The target is an adhesin from Photorhabdus heterorhabditis: MQQQGKDTLSLTTRRLDNQRGTLAGNGNLNLKATTVDNRHGHIVAADKGSLTLAAKDTLDNQSGRLEAGNALQLRASQLNNSQGSIVAAGDSATLTVGKAIQNAHGHLEAKTRGIK

The starting antibody Fv, numbered sequentially along each chain: VH: DVQLQESGPSLVKPSQTLSLTCSVTGDSSSRFGRSWIRKFPGNRLEYMGYVYYSGSTLYNPSLKSRISITRDTSKNQYYLDLNSVTTEDTATYYCANARLSYWGQGTLVTVSA VL: DIVLTQSPATLSVTPGNSVSLSCRASQSVLISLHWYQQKSHESPRLLIKFAKFPRSGIPSRFSGSGSGTDFTLSINSVETEDFGMYFCQQDTRFPFTFGGGTKLEIK

Predicted complex (target, then binder):
């Protein structure tokens, strides 16, 4: 029979530019790009949704907000979370960053945290 | 589900320190911080501050250096101290999780001579 | 601080009718605006998070809209258990702040 559930929004692009913008859903968000610019932006998988965000190169979350109602996975070569917020409200947050993290005055909160 | 319960004295004299405890049950593996909020007579809500699981804090500047929020993670308890109280600190005090999705029942504290 | 202004202060309604409650922010909070209900002798209850996403278990008659500075909570076909106080709250910038509330009461 047909199952009911929240949709998963998947997006693959070269540049994801969400500066001062909003990208939100009540289900899972699966976002892949070469570069992600979320400065002053909000990317939210609300309620019980999980956020997977993979940037092949840079993920810029300065003064931005990345939040999942459940779990959050971030991948990038470079991550800048200065003055930014990364929150997994229901489960774990896993950050896999290949080269560098900047996090001056940044916030990371989850049930469990993994930074690799 | 997470449950939060505030406890402490209901009457505090001016100039003394108001001390409350938030006891948390229901999710023993949780590593989230906790918030304190108060509701004044007349239905005005004020966010007082937050303590991260690590022990670091954020305090509303309106409370200046009068506020202290601490925790004991082995007891899953979170503490609010508000010193030098006046009658204007009379309010119902709540603890909550960081997202304010779970609130305690609240405890009325009256500051009176 | 970001000031949230709620209007009207009191809203009288006959059960079965629909209402809209307004929350206006002094500066943009993007979508980080949340709605709470507080009935007499109860703690605040989160209804809507991030402007428009209902918490699990909230009746479908509650909905939220808006972004930036202007936000609305809508209640279709108000029921008798809906009467009480409604607050908006922002968590974009510390200190987090609440609106002054709208009292929903029976007409």
């Amino acid at each position: 029979m047909q199952q009911q559930g929240k949709d998963t929004l998947s997006l693959t692009t070269r540049r994801l530019d969400n500066q001062r913008g909003t990208l939100a859903g009540n289900g899972n968000l699966n976002l892949k790009a070469t570069t992600v610019d979320n400065r002053h932006g909000h990317i939210v998988a609300a309620d019980k949704g999980s956020l997977t965000l993979a940037a092949k190169d840079t993920l810029d979350n300065q003064s931005g907000r990345l939040e999942a109602g459940n779990a959050l996975q971030l991948r990038a070569s470079q991550l800048n979370n200065s003055q930014g917020s990364i929150v997994a409200a229901g489960d774990s947050a896993t950050l896999t960053v290949g080269k560098a993290i900047q996090n001056a005055h940044g916030h990371l909160e989850a049930k469990t945290r993994g930074i690799k | 589900d997470v449950q939060l319960q505030e406890s402490g004295p209901s009457l505090v004299k001016p100039s003394q320190t108001l001390s409350l405890t938030c006891s948390v049950t229901g999710d023993s593996s949780s590593r989230f911080g906790r918030s304190w909020i108060r509701k004044f007579p007349g239905n005005r809500l004020e966010y007082m501050g937050y303590v991260y699981y690590s022990g670091s804090t954020l305090y509303n500047p309106s409370l200046k250096s009068r506020i202290s929020i601490t925790r004991d993670t082995s007891k899953n308890q979170y503490y609010l101290d508000l010193n030098s109280v006046t009658t204007e600190d009379t309010a119902t005090y709540y603890c909550a999780n960081a997202r304010l999705s779970y609130w305690g029942q609240g405890t009325l504290v009256t500051v009176s001579a | 601080d970001i000031v949230l202004t709620q209007s009207p202060a009191t809203l009288s309604v006959t059960p079965g009718n629909s209402v809209s409650l307004s929350c206006r922010a002094s500066q943009s909070v993007l979508i980080s605006l949340h709605w709470y209900q507080q009935k007499s002798h109860e703690s605040p209850r989160l209804l809507i998070k991030f402007a428009k996403f209902p918490r699990s278990g909230i009746p479908s008659r509650f909905s939220g809209s808006g972004s930036g500075t202007d936000f609305t909570l809508s209640i279709n076909s108000v029921e008798t258990e809906d009467f009480g106080m409604y607050f908006c709250q922002q968590d974009t910038r510390f200190p987090f702040t609440f609106g002054g509330g709208t009292k929903l009461e029976i007409k």

All structures and changes in binding described here are computed predictions, not measurements.

## Trial 1

What do light-chain F50Y and F53T do to predicted binding?

Decline. In CDR-L2, F50 lies against the target's V44, R65 and E67, while F53 covers A24, G25, N26 and A46. Both replacements are more polar, and threonine removes a broad ring. The variant cannot be placed reliably, so the cause is uncertain. The starting design remains the current lead.

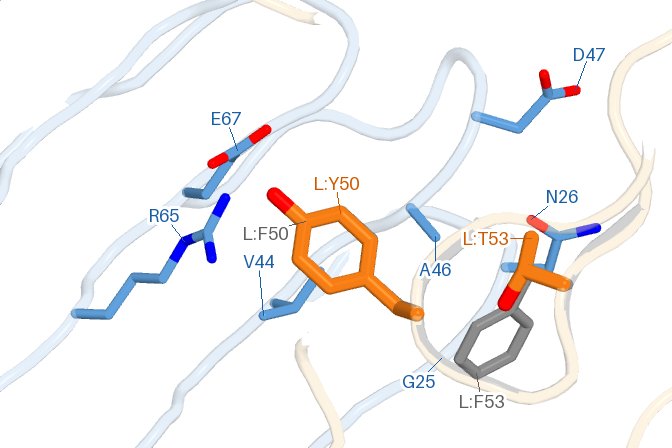
Light-chain F50Y and F53T are overlaid on the earlier pose near target V44, R65 and N26, with old side chains gray, new ones orange and target residues blue. Only one of the repeated predictions is pictured each time, with dashes for its possible hydrogen bonds; the description keeps to bonds found in a majority of the models.

## Trial 2

Is a variant with light-chain S32A and P54L expected to bind better or worse than the current lead?

Better, and both mutations are kept. In CDR-L1, alanine gives up serine's hydrogen bonds to the target's H42 and R65, so these appear dispensable. In CDR-L2, proline only grazes target D47, and leucine grazes D47 and N26. These contacts do not explain the gain.

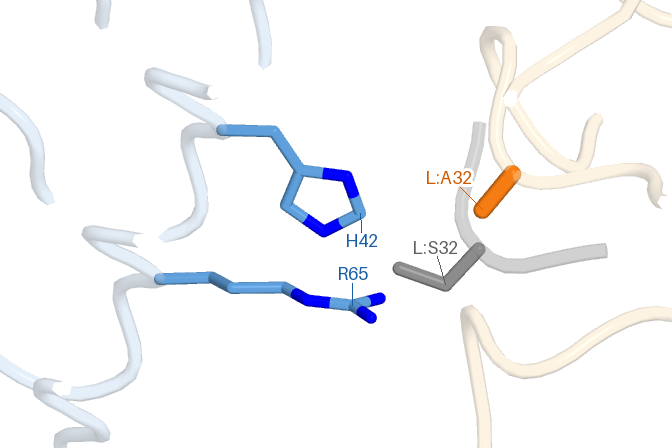
Light-chain S32A is shown with target H42 and R65.

## Trial 3

Do light-chain I31T and K49F give better predicted affinity than the current lead has?

No, far poorer, and both are dropped. I31 in CDR-L1 rests on the target's T22, and framework K49 forms a salt bridge with target D47. Threonine offers less nonpolar surface, and phenylalanine cannot pair with an acid. Either could matter, but the variant has no dependable pose.

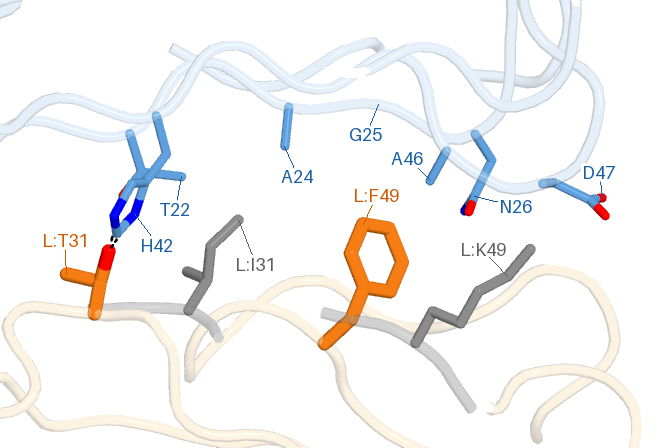
Light-chain I31T and K49F are shown with target residues including T22 and D47.

## Trial 4

What verdict sums up the predicted binding effect of heavy-chain S28W and S30E?

Decline. Position 28 in CDR-H1 makes no lasting target contact as serine or tryptophan. Glutamate at 30 lies against the target's K111, which serine only brushed, and light-chain L30 picks up target R20. The added contacts leave the loss unexplained, and the current lead stands.

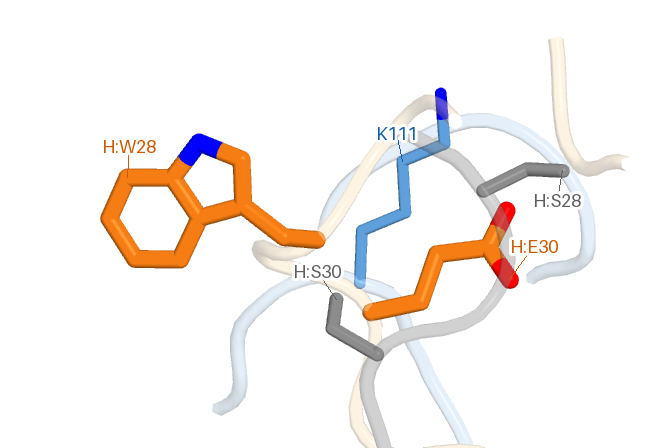
Heavy-chain S28W and S30E are shown with target K111.

## Trial 5

Would light-chain L30S with F53Y bind better or worse in the prediction?

Worse, so neither is kept. Tyrosine preserves the ring's contacts and adds a hydrogen bond to the backbone of target A24. In CDR-L1, leucine sat against target H42, whereas the small serine only skims H42 and T22. Lost packing may outweigh the new bond, though neither mutation is tested alone.

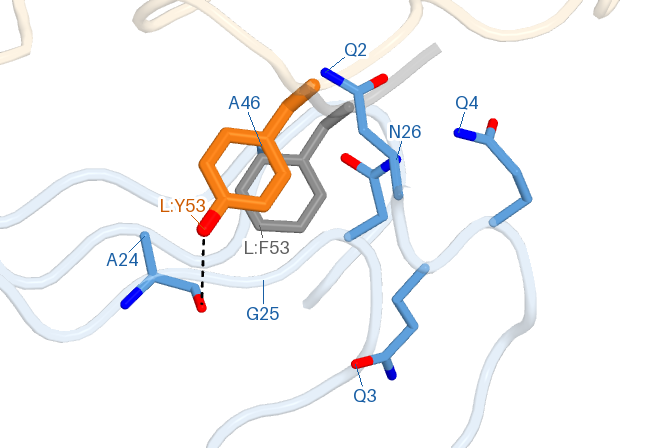
Light-chain F53Y is shown with target residues including A24, G25, N26 and A46.

## Trial 6

Do heavy-chain R99K and light-chain L54M raise predicted affinity?

No, it falls sharply, and both are discarded. R99 in CDR-H3 forms a salt bridge with the target's E67, despite target R65 nearby, while light-chain L54 makes only glancing contact. Lysine keeps the charge but lacks arginine's reach and flat bonding group. That may matter, but no reliable pose emerges to confirm it.

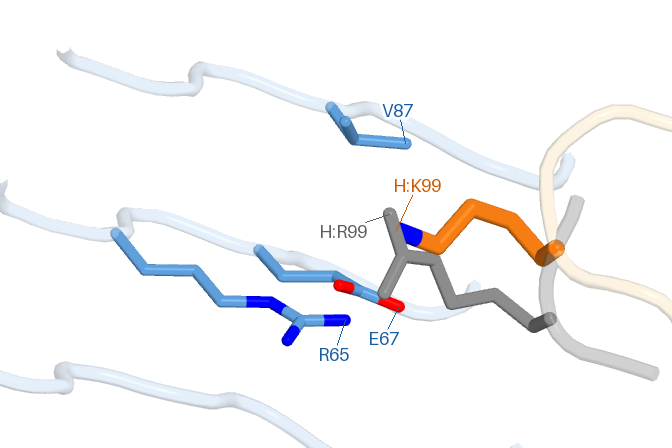
Heavy-chain R99K is shown with target R65, E67 and V87.

## Trial 7

How does modelled binding respond to heavy-chain G33Q and light-chain D91G?

Decline, and a steep one. Glycine in place of D91 in CDR-L3 removes the acid that pairs with the target's R65. Glutamine adds bulk in CDR-H1, where G33 just reaches target E109. With the variant's placement uncertain, both remain possible causes. The current lead is unchanged.

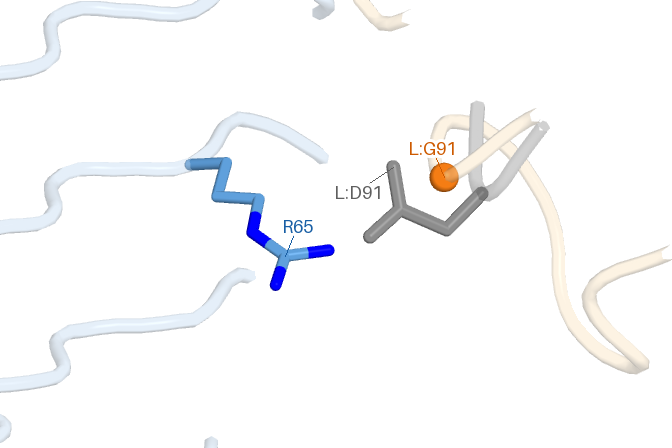
Light-chain D91G is shown with target R65.

## Trial 8

Should we expect light-chain V29L and T92Q to bind better or worse?

Better, and both join the current lead. In CDR-L3, threonine hardly reached the target's H42, but the longer glutamine hydrogen-bonds to it. Leucine in CDR-L1 brushes H42, where valine had no steady contact. Heavy-chain Y50 also settles against target E109, and the light-chain L54 backbone bonds to target N26. The gain belongs to the pair.

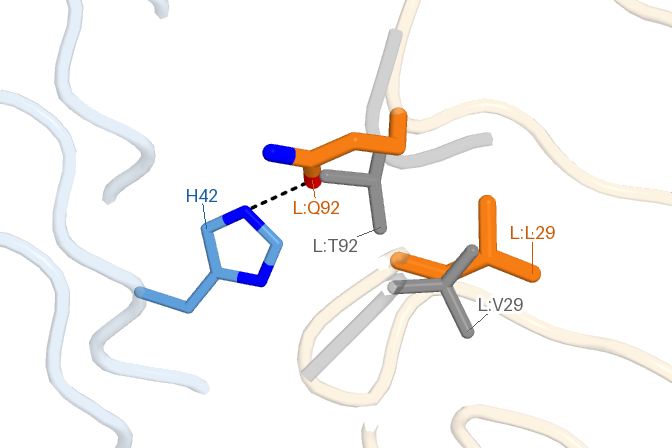
Light-chain V29L and T92Q are shown with target H42.

## Trial 9

Does heavy-chain F32I improve predicted affinity?

No, it is about equal, and phenylalanine stays. The ring in CDR-H1 spans the target's A88, A89, E109, A110 and K111, while isoleucine touches only A89 and A110. The ring's wider coverage therefore seems to bring little net benefit.

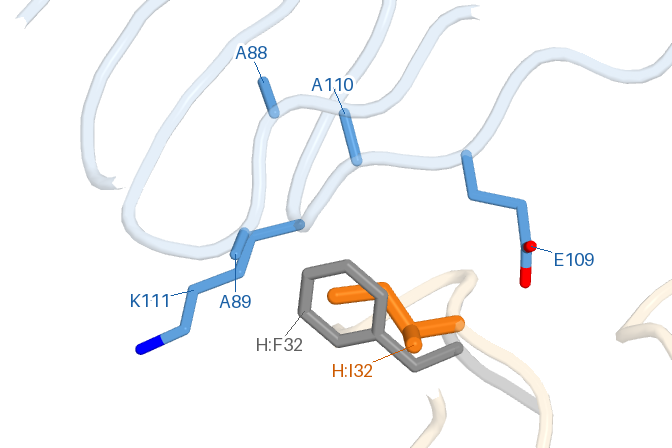
Heavy-chain F32I is shown with target A88, A89, E109, A110 and K111.

## Trial 10

Which word describes the predicted binding effect of heavy-chain Y50L and light-chain L54F?

Decline, so neither is adopted. Leucine in CDR-H2 loses tyrosine's hydrogen bond and packing with the target's E109, and light-chain position 54 loses its backbone bond to target N26. Heavy-chain Y52 also slips off E109, while heavy-chain R99 trades its salt bridge with target E67 for a hydrogen bond to S85. The cost may be spread across these changes.

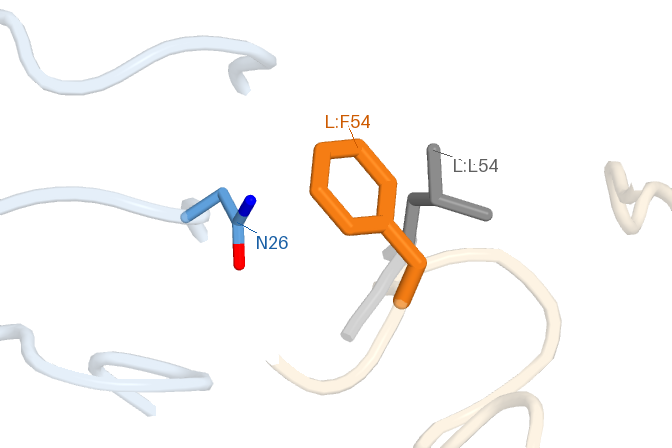
Light-chain L54F is shown with target N26.

## Trial 11

Is heavy-chain F32L predicted to bind better or worse than the current lead?

Far better, and it becomes the current lead. Leucine keeps contact with the target's A89, E109 and A110 but releases A88 and K111. Heavy-chain S30 now meets K111, and the heavy-chain R31 backbone hydrogen-bonds to the backbone of A110 and K111. Leucine's shape probably lets the loop settle against the target. Isoleucine, equally large but branched nearer the backbone, gave no such gain.

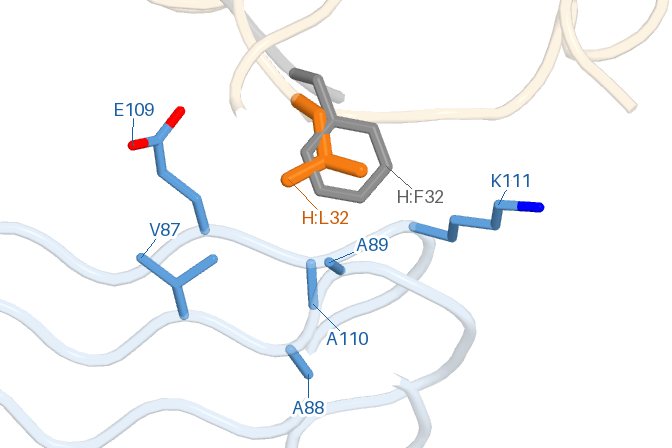
Heavy-chain F32L is shown with target V87, A88, A89, E109, A110 and K111.

## Trial 12

Do heavy-chain D27R and L32F give higher predicted affinity?

No, much lower, and the current lead holds. D27 in CDR-H1 forms a salt bridge with the target's K111, whereas arginine shares the lysine's charge and makes no steady contact. With phenylalanine back, heavy-chain S30 loses K111 and heavy-chain R31 loses its backbone bonds. This mirrors the previous trial, so D27R's own cost is unclear.

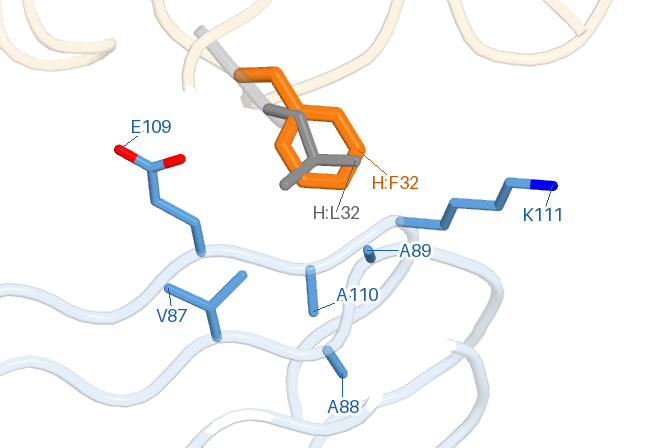
Heavy-chain L32F is shown with target residues including A89, E109, A110 and K111.

## Trial 13

What happens to computed binding with heavy-chain L32K and Y52N?

Decline, by a wide margin, and both are dropped. Lysine leaves leucine's site to bond with the target's G90 and D91, forming a salt bridge with the latter. The short asparagine in CDR-H2 loses tyrosine's hydrogen bond to target H107 and only grazes E109. Heavy-chain D27, S30 and R31 also lose contacts at target A110 and K111, which the new salt bridge apparently cannot offset.

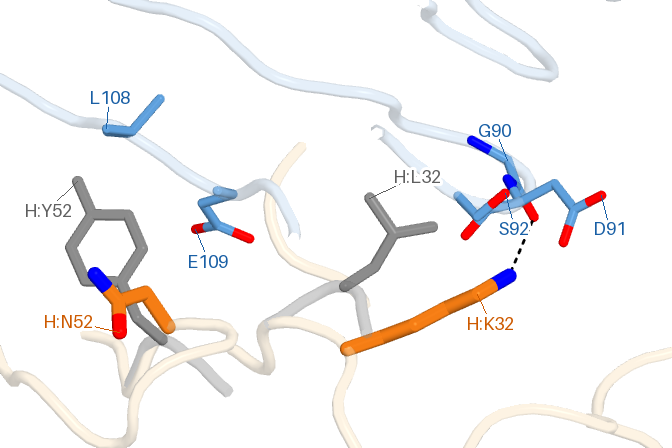
Heavy-chain L32K and Y52N are shown near target G90, D91 and E109, with the old binder overlaid on the new pose.

## Trial 14

Would light-chain D91E be expected to bind better or worse?

Far worse, so aspartate stays. Glutamate keeps the salt bridge to the target's R65, but its extra length brings it close to target E67. Repulsion between the acids is a plausible cause, suggesting that reach matters here as well as charge.

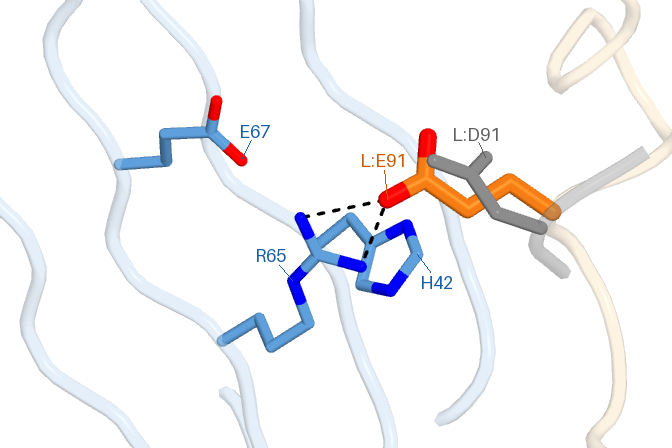
Light-chain D91E is shown with target H42, R65 and E67, with the old binder overlaid on the new pose.

## Trial 15

Does heavy-chain Y50R strengthen predicted affinity?

No, it weakens it greatly, and tyrosine stays. Although arginine could pair with the target's E109, it scarcely reaches that residue, losing tyrosine's hydrogen bond and packing. Heavy-chain R31 also loses its backbone bonds to target A110 and K111. As leucine also lost this contact, a ring carrying a hydroxyl seems to suit the site.

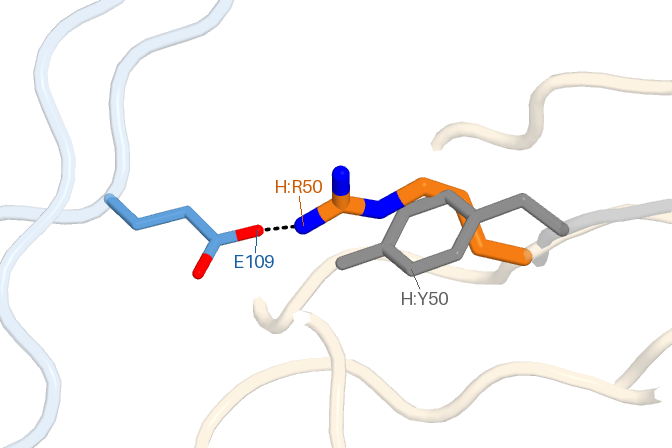
Heavy-chain Y50R is shown with target E109.

## What the predictions favor

The best design comes from trial 11 and is predicted to bind far better than the start, with a confidently modelled interface. It carries heavy-chain F32L and light-chain V29L, S32A, P54L and T92Q: VH: DVQLQESGPSLVKPSQTLSLTCSVTGDSSSRLGRSWIRKFPGNRLEYMGYVYYSGSTLYNPSLKSRISITRDTSKNQYYLDLNSVTTEDTATYYCANARLSYWGQGTLVTVSA VL: DIVLTQSPATLSVTPGNSVSLSCRASQSLLIALHWYQQKSHESPRLLIKFAKFLRSGIPSRFSGSGSGTDFTLSINSVETEDFGMYFCQQDQRFPFTFGGGTKLEIK

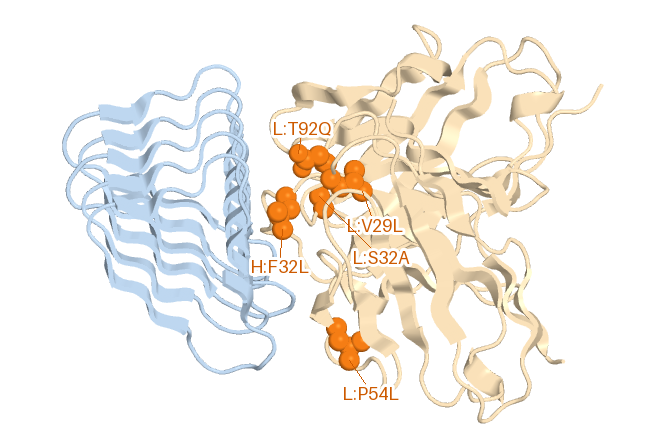
The final complex is shown with the target pale blue, the binder pale orange and the changed side chains as orange spheres.

On the heavy chain, the predictions favor leucine at 32, with the neighboring backbone bonded to target A110 and K111. They also favor an acid at 27 for K111, tyrosines at 50 and 52 for E109 and H107, and arginine at 99 for E67.

On the light chain, they favor the short aspartate at 91 for target R65, glutamine at 92 for H42, and nonpolar residues at 30 and 31 against H42 and T22. Phenylalanines at 50 and 53 cover the surface around target V44 and A24. Many of these preferences rest on paired mutations and are tentative.

The clearest changes to avoid are a longer acid at light-chain 91, arginine at heavy-chain 50 and a return to phenylalanine at heavy-chain 32. An added bond or complementary charge is not enough to improve predicted binding when existing contacts are lost.